Mutating an antibody Fv against an ABM domain-containing protein

The antibody covers a patch of strands, loops and helix edges on an ABM domain-containing protein from Acidobacteriota. This surface mixes charged side chains with nonpolar leucine, methionine and prolines, and it offers exposed backbone for hydrogen bonding.

Target: MFVALWEFEVKPGCEERFQKVHGPEGDWAKLFRSDANYQETRLLHDPEHPAMFLTLDFWASQQAYETFMTSHAAEYERLDAEGEKSTLRERKIGWFEQVDS

Starting Fv: VH: QVQLQQSGPGLVKPSQTLSLTCGISGDSISRSTAAWNWLRQSPSRGLEWLGRTQYSGRWYNDYAVSMKSRITINPDTSRNQFSLQLNSVTPEDTAVYYCARFFYDDDDDDDELEVVWGRGTLVTVSS VL: QSVLTQPPSASGTPGQRVTISCSGSSSDITNSKVNWYQQVPGKPPKLLIYYDNKRPSGVSDRFSGSKSGTSASLAISGLQSEDEADYYCEATESLGPALVFGGGTKLTVL

In silico complex, binder last:
């Protein structure tokens, strides 16, 4: 299981809008569900820092994720540009593989 | 027109607690699109952010890592003000202290930032 | 940790264009939105540029901001004597919602 991990600092007052867009029922998840290799998105919030969020996007493989991003670049860029209006900082933490038990 | 009125003593002895208050007129401290900041400025350290308080369904505080063990910022909704307490001060804490409102306009078509500063309070830490 | 570096001074003559740089890390400049402040002696700072390149209402279009890579820049065109002030860049820190300021640049108008 491949995971793309992002950190966001959200503008005060934009938290609800950010959660709607980046949550498991949001615009990003809806875009990704068009691909059978997409699994899910989890949205995490830091209870001590209301502006801080993480997104975890689960995919079957890194190759599937990269192929999707290449073939949907225009829509990705559109959603990214719209989402930046709610954030003060966006940082890619990295690409990870889930450790199987 | 949002205005910030700072008050507090200008002289504090070493090892004591620095205590300042920022009164707010023209806005509510509970405005969810605003963050209420304390900063300071000195010749040796320049302009430094100390911390903030913010309402988002409940009150949240964020502090500079270097200040975290000594600082407290408290909102007071009944008086529409917020305070700074800095414990165990040394002469290195001598500075002009500012309160500031950072207002984050969440208009979908145009995102704006407005910043209003208090006039500043010189606090000298000296025996 | 986070450091925003500005030249300590800059100068120009009336009518000229001056730029003031602000450099930092990718996490502090590239990934963040940079703000600029003007501070006239004896007064608090005033927001001059926000979110890299936007001007607040009431700020002259002689002031502009830009960002490239790990460096942000404030440009002042048509330099005037009232532009003599200290200028600070500001960004959010990589480890949370903390703000970090550059050391400031004293602009002298000759």
């Amino acid at each position: 299981m491949f995971v793309a991990l992002w950190e966001f600092e959200v503008k005060p007052g934009c938290e609800e809008r950010f959660q709607k867009v980046h949550g498991p029922e949001g615009d990003w998840a809806k875009l990704f569900r068009s691909d059978a290799n997409y699994q899910e998105t989890r949205l995490l919030h830091d209870p001590e820092h209301p502006a801080m969020f993480l997104t975890l996007d689960f995919w079957a493989s890194q190759q599937a994720y990269e192929t999707f991003m290449t073939s949907h670049a225009a829509e990705y860029e559109r959603l990214d540009a719209e989402g930046e209006k709610s954030t003060l900082r966006e940082r890619k933490i990295g690409w990870f593989e889930q450790v199987d038990s | 027109q949002v205005q910030l009125q700072q008050s507090g003593p200008g002289l504090v002895k070493p090892s004591q607690t620095l205590s300042l208050t920022c009164g707010i007129s023209g806005d509510s401290i509970s405005r969810s699109t605003a963050a209420w900041n304390w900063l300071r400025q000195s010749p040796s350290r320049g302009l430094e952010w100390l911390g903030r308080t913010q309402y988002s369904g409940r009150w949240y505080n964020d502090y500079a890592v270097s200040m975290k063990s000594r600082i407290t910022i408290n909102p007071d909704t009944s008086r529409n003000q917020f305070s700074l307490q800095l414990n165990s001060v040394t002469p290195e804490d001598t500075a002009v202290y500012y309160c500031a409102r950072f207002f984050y306009d969440d208009d979908d078509d145009d995102d704006e930032l407005e910043v209003v500063w208090g006039r500043g309070t010189l606090v000298t830490v000296s025996s | 940790q986070s450091v925003l570096t500005q030249p300590p001074s800059a100068s120009g003559t009336p009518g000229q264009r001056v730029t003031i740089s602000c450099s930092g890390s990718s996490s502090d400049i590239t990934n963040s939105k940079v703000n600029w402040y003007q501070q006239v002696p004896g007064k608090p700072p005033k927001l001059l540029i926000y979110y890299d390149n936007k001007r607040p209402s009431g700020v002259s279009d002689r002031f502009s901001g830009s960002k490239s890579g790990t460096s942000a820049s404030l440009a002042i065109s048509g330099l005037q004597s009232e532009d003599e002030a200290d200028y600070y860049c500001e960004a959010t820190e990589s480890l949370g919602p903390a703000l970090v300021f550059g050391g400031g640049t004293k602009l002298t108008v000759l």

Numbering runs sequentially along each chain. Antibody residues are marked heavy or light, and all others belong to the target. Every structure and binding effect here is a computed prediction, not a measurement.

At the start, heavy Y104 and light Y51 lie against K11 and L88, and heavy D111 forms a salt bridge with K11. Backbone hydrogen bonds join heavy S32 to G13, light N31 to E90 and light K33 to L88. This Fv is the first incumbent, the best design so far, on which mutations are made.

Design 1. Combining D to E at heavy position 111 (CDR-H3) with Y to H at light position 51 (CDR-L2) is predicted to diminish binding sharply. Both original residues engage K11, so disturbing its surroundings is a plausible cause. However, the mutant cannot be placed reliably on the target, and neither mutation can be blamed alone. Both are dropped.

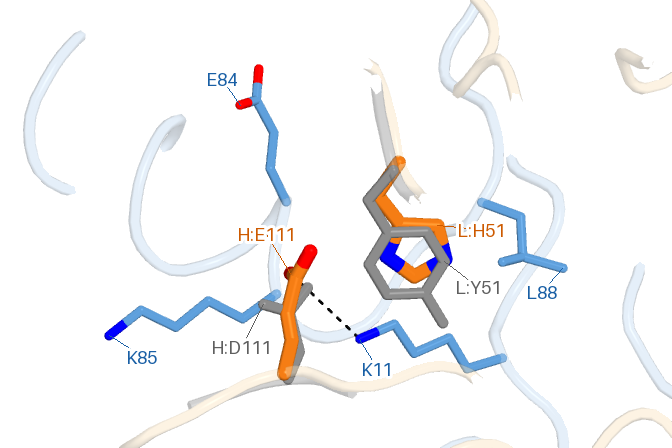
D to E at heavy position 111 and Y to H at light position 51, with old side chains gray, new ones orange, and target K11, E84, K85 and L88 blue. Dashes in these pictures mark polar contacts in a single prediction; a bond that most other predictions lack is treated as absent in the text.

Design 2. With Y to S at light position 51, the modelled interface deteriorates. Serine is probably too small to replace the ring against K11 and L88, although there is no dependable model of the complex to confirm this. The incumbent stays.

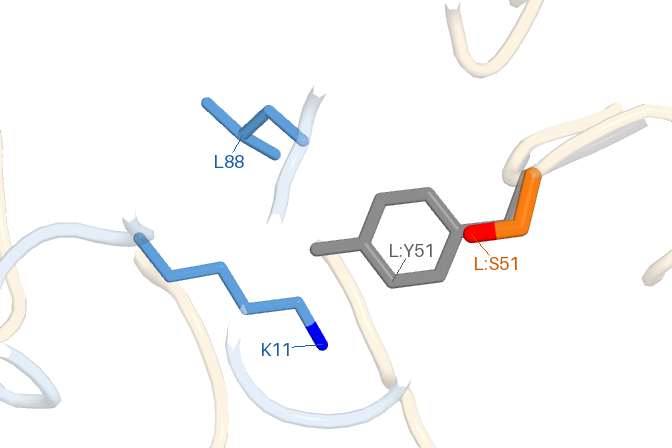
Y to S at light position 51, with target K11 and L88.

Design 3. D to Q at heavy position 109 (CDR-H3) leaves predicted binding about the same. Either side chain only grazes K85, so the charge seems to contribute little. The aspartate remains.

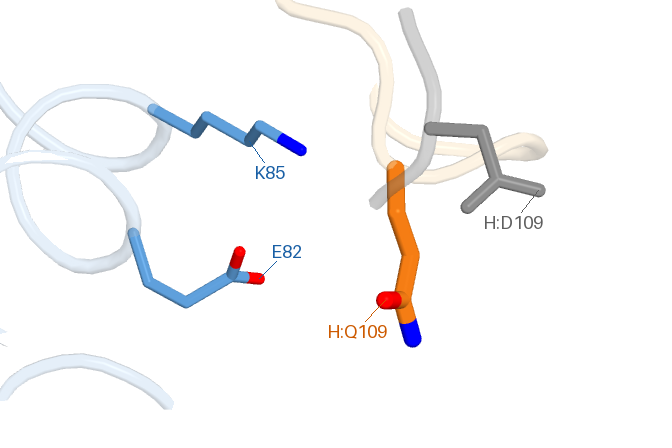
D to Q at heavy position 109, with target E82 and K85.

Design 4. N to D at light position 31 (CDR-L1) is predicted to boost binding. Aspartate keeps the backbone hydrogen bond with E90 and adds contact with R91, while light P97 now reaches H49. A negative charge may suit this arginine-bearing strand, though the gain could also reflect small shifts across the interface. This design becomes the incumbent.

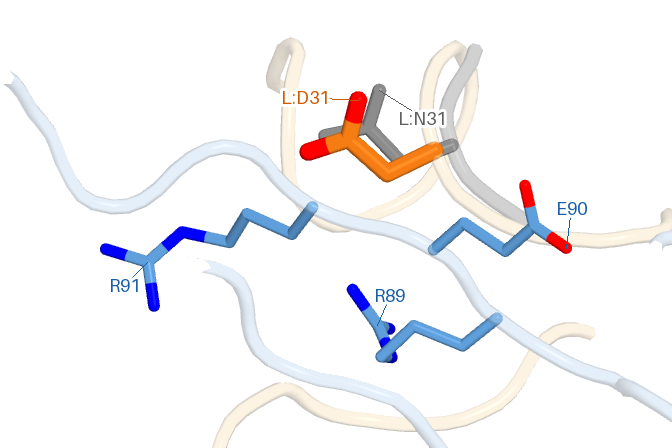
N to D at light position 31, with target R89, E90 and R91.

Design 5. Mutating Y to A at light position 51 is predicted to diminish binding. Alanine loses the contacts with K11 and L88. Elsewhere, the backbone of light T92 loses a hydrogen bond to R89, and that of heavy D106 gains one to R17. As with serine, the likely cost is the missing aromatic surface, and the tyrosine stays.

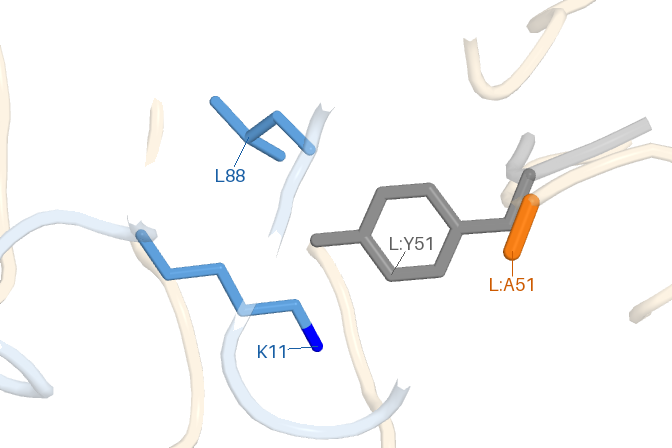
Y to A at light position 51, with target K11 and L88.

Design 6. After T to R at light position 92 (CDR-L3), the modelled interface improves. Threonine hydrogen-bonds to E9 and R89. Arginine forms a salt bridge with E9, lies along E9, L88 and R89, and keeps a backbone hydrogen bond to R89. Light K33 also settles against L88. Arginine probably helps by supplying both a complementary charge and a long stem for packing. The mutation is carried forward.

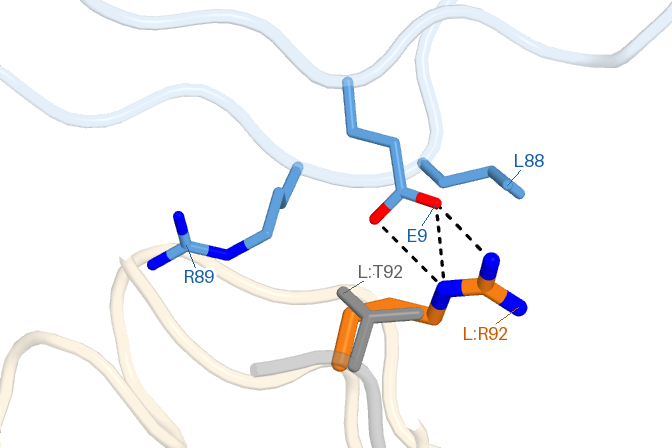
T to R at light position 92, with target E9, L88 and R89.

Design 7. S to A at heavy position 56 (CDR-H2) has no clear effect on predicted binding. Both small residues rest against P50, suggesting that the hydroxyl is dispensable. The incumbent keeps its serine.

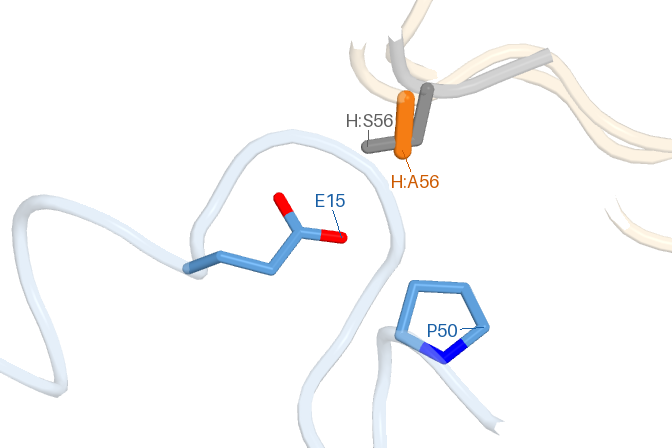
S to A at heavy position 56, with target E15 and P50.

Design 8. With D to N at heavy position 109, the modelled interface holds steady. Neither residue makes lasting contact with the target, which may explain the indifference. The mutation is not kept.

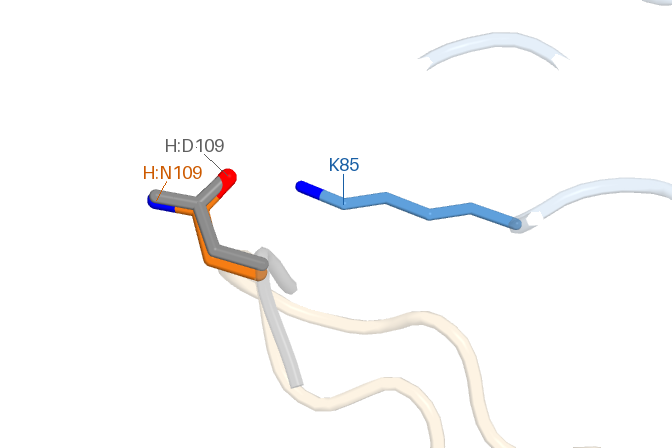
D to N at heavy position 109, with target K85.

Design 9. Together, Q to Y at heavy position 54 (CDR-H2) and D to S at heavy position 106 (CDR-H3) are predicted to boost binding. Tyrosine, like glutamine, sits against P12, and its ring may suit proline better. Serine gives up aspartate's contact with C14 and salt bridge with R17, bonding to R17 through its backbone instead. Neither mutation is tested alone, so the credit cannot be divided. Both enter the incumbent.

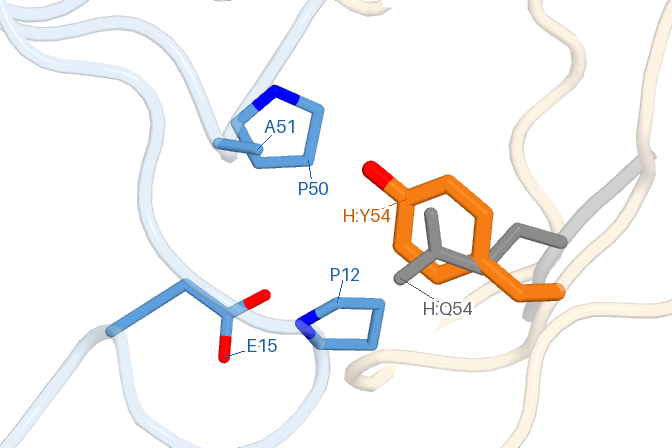
Q to Y at heavy position 54, with target P12, E15, P50 and A51.

Design 10. On this background, D to Q at heavy position 109 leaves predicted binding essentially unchanged. The aspartate now has a salt bridge with K85, whereas glutamine has no stable partner. That bridge is evidently worth little, perhaps because water competes for both charges. The incumbent stands.

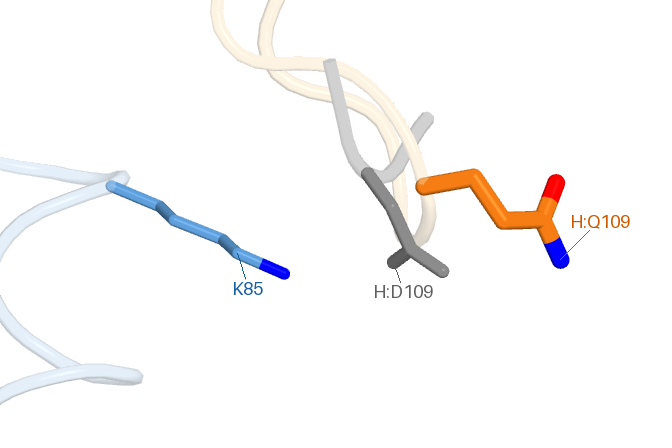
D to Q at heavy position 109, with target K85.

Design 11. S to G at heavy position 56 is neutral for the modelled interface. Serine here only brushes E15 and glycine makes no persistent contact, so there appears to be little to lose. Serine is retained.

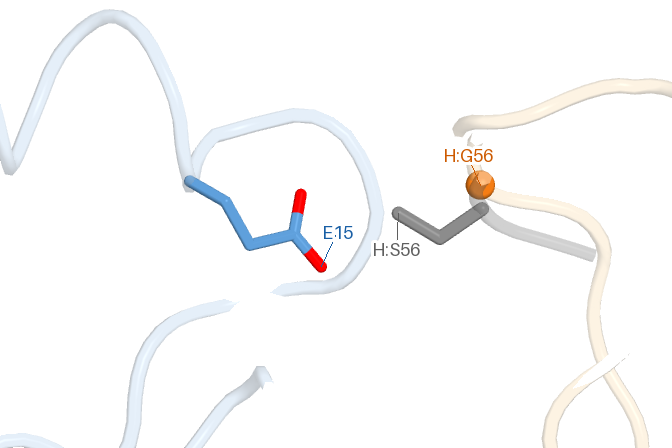
S to G at heavy position 56, with target E15.

Design 12. Reverting D to N at light position 31 makes little difference to predicted binding. Asparagine loses a salt bridge that aspartate has by now formed with R89, but keeps the backbone bond with E90 and the packing against E90 and R91. The gain in design 4 may therefore owe more to R91 contact, which either residue now makes, than to charge. Aspartate stays in the incumbent.

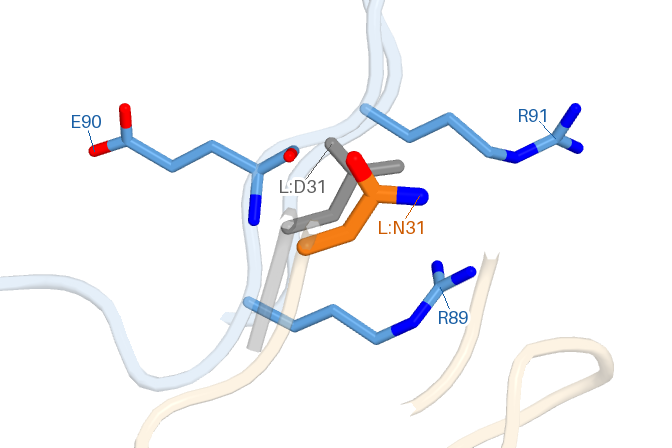
D to N at light position 31, with target R89, E90 and R91.

Design 13. With E to S at light position 93 (CDR-L3), the modelled interface improves. Both residues only skim R89, so the contacts do not explain the gain. This design takes over as incumbent.

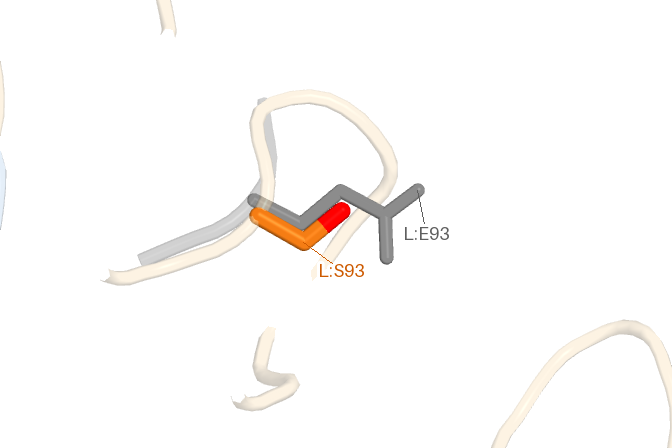
E to S at light position 93, with no target residue near enough to draw.

Design 14. P to T at light position 97 (CDR-L3) is predicted to diminish binding. Threonine still meets E9 and M52 but loses H49. New salt bridges, from heavy R52 to E9 and heavy D109 to K85, apparently fail to compensate. Proline may both fit this patch and stiffen the loop, and it is retained.

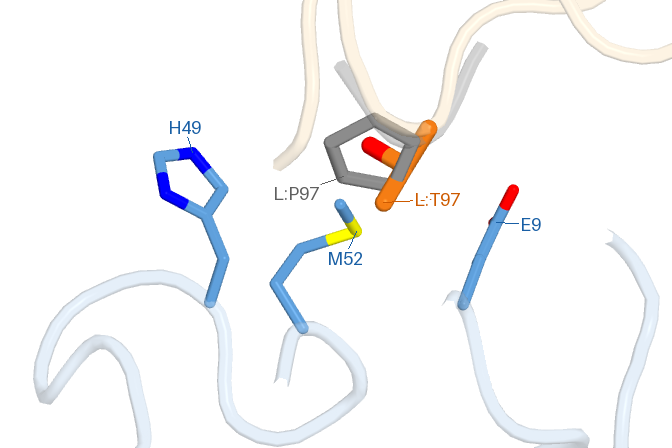
P to T at light position 97, with target E9, H49 and M52.

Design 15. I to V at light position 29 (CDR-L1) leaves the modelled interface much as it is. Neither residue consistently touches the target, and the mutation is not adopted.

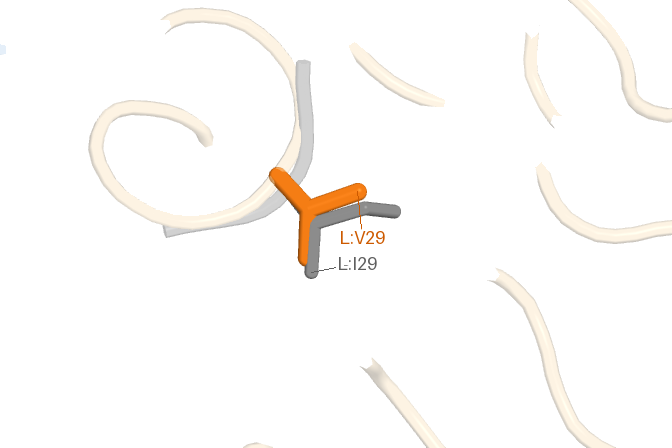
I to V at light position 29, with no target residue near enough to draw.

Design 13 is the best overall, with a confidently modelled interface and much better predicted binding than the start. Its heavy chain carries Q to Y at position 54 and D to S at position 106. Its light chain carries N to D at position 31, T to R at position 92 and E to S at position 93.

Final Fv: VH: QVQLQQSGPGLVKPSQTLSLTCGISGDSISRSTAAWNWLRQSPSRGLEWLGRTYYSGRWYNDYAVSMKSRITINPDTSRNQFSLQLNSVTPEDTAVYYCARFFYDSDDDDDELEVVWGRGTLVTVSS VL: QSVLTQPPSASGTPGQRVTISCSGSSSDITDSKVNWYQQVPGKPPKLLIYYDNKRPSGVSDRFSGSKSGTSASLAISGLQSEDEADYYCEARSSLGPALVFGGGTKLTVL

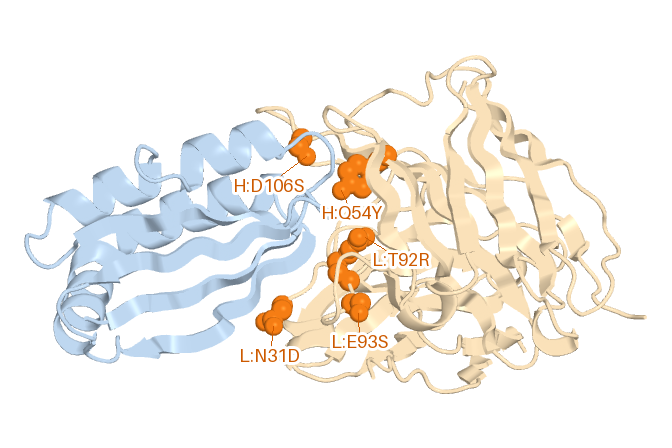
The final complex, with the target pale blue, the antibody pale orange and the mutated side chains as orange spheres.

Against this target, the predictions favor aromatic cover for K11 and L88, supplied by light Y51 and heavy Y104, with acidic heavy D111 beside K11. They also favor a long, positive side chain at light 92 facing E9, and proline at light 97 against E9, H49 and M52. Backbone hydrogen bonds from heavy S32, light 31 and light K33 help anchor the complex, and either D or N serves at light 31 once it reaches R91. Heavy Y54 and heavy S106 are favored as a pair, and serine is preferred to glutamate at light 93. The mutations tried at heavy 56, heavy 109 and light 29 offer little. The predictions argue against shrinking light Y51, exchanging light P97 for threonine, or assuming that every salt bridge adds affinity.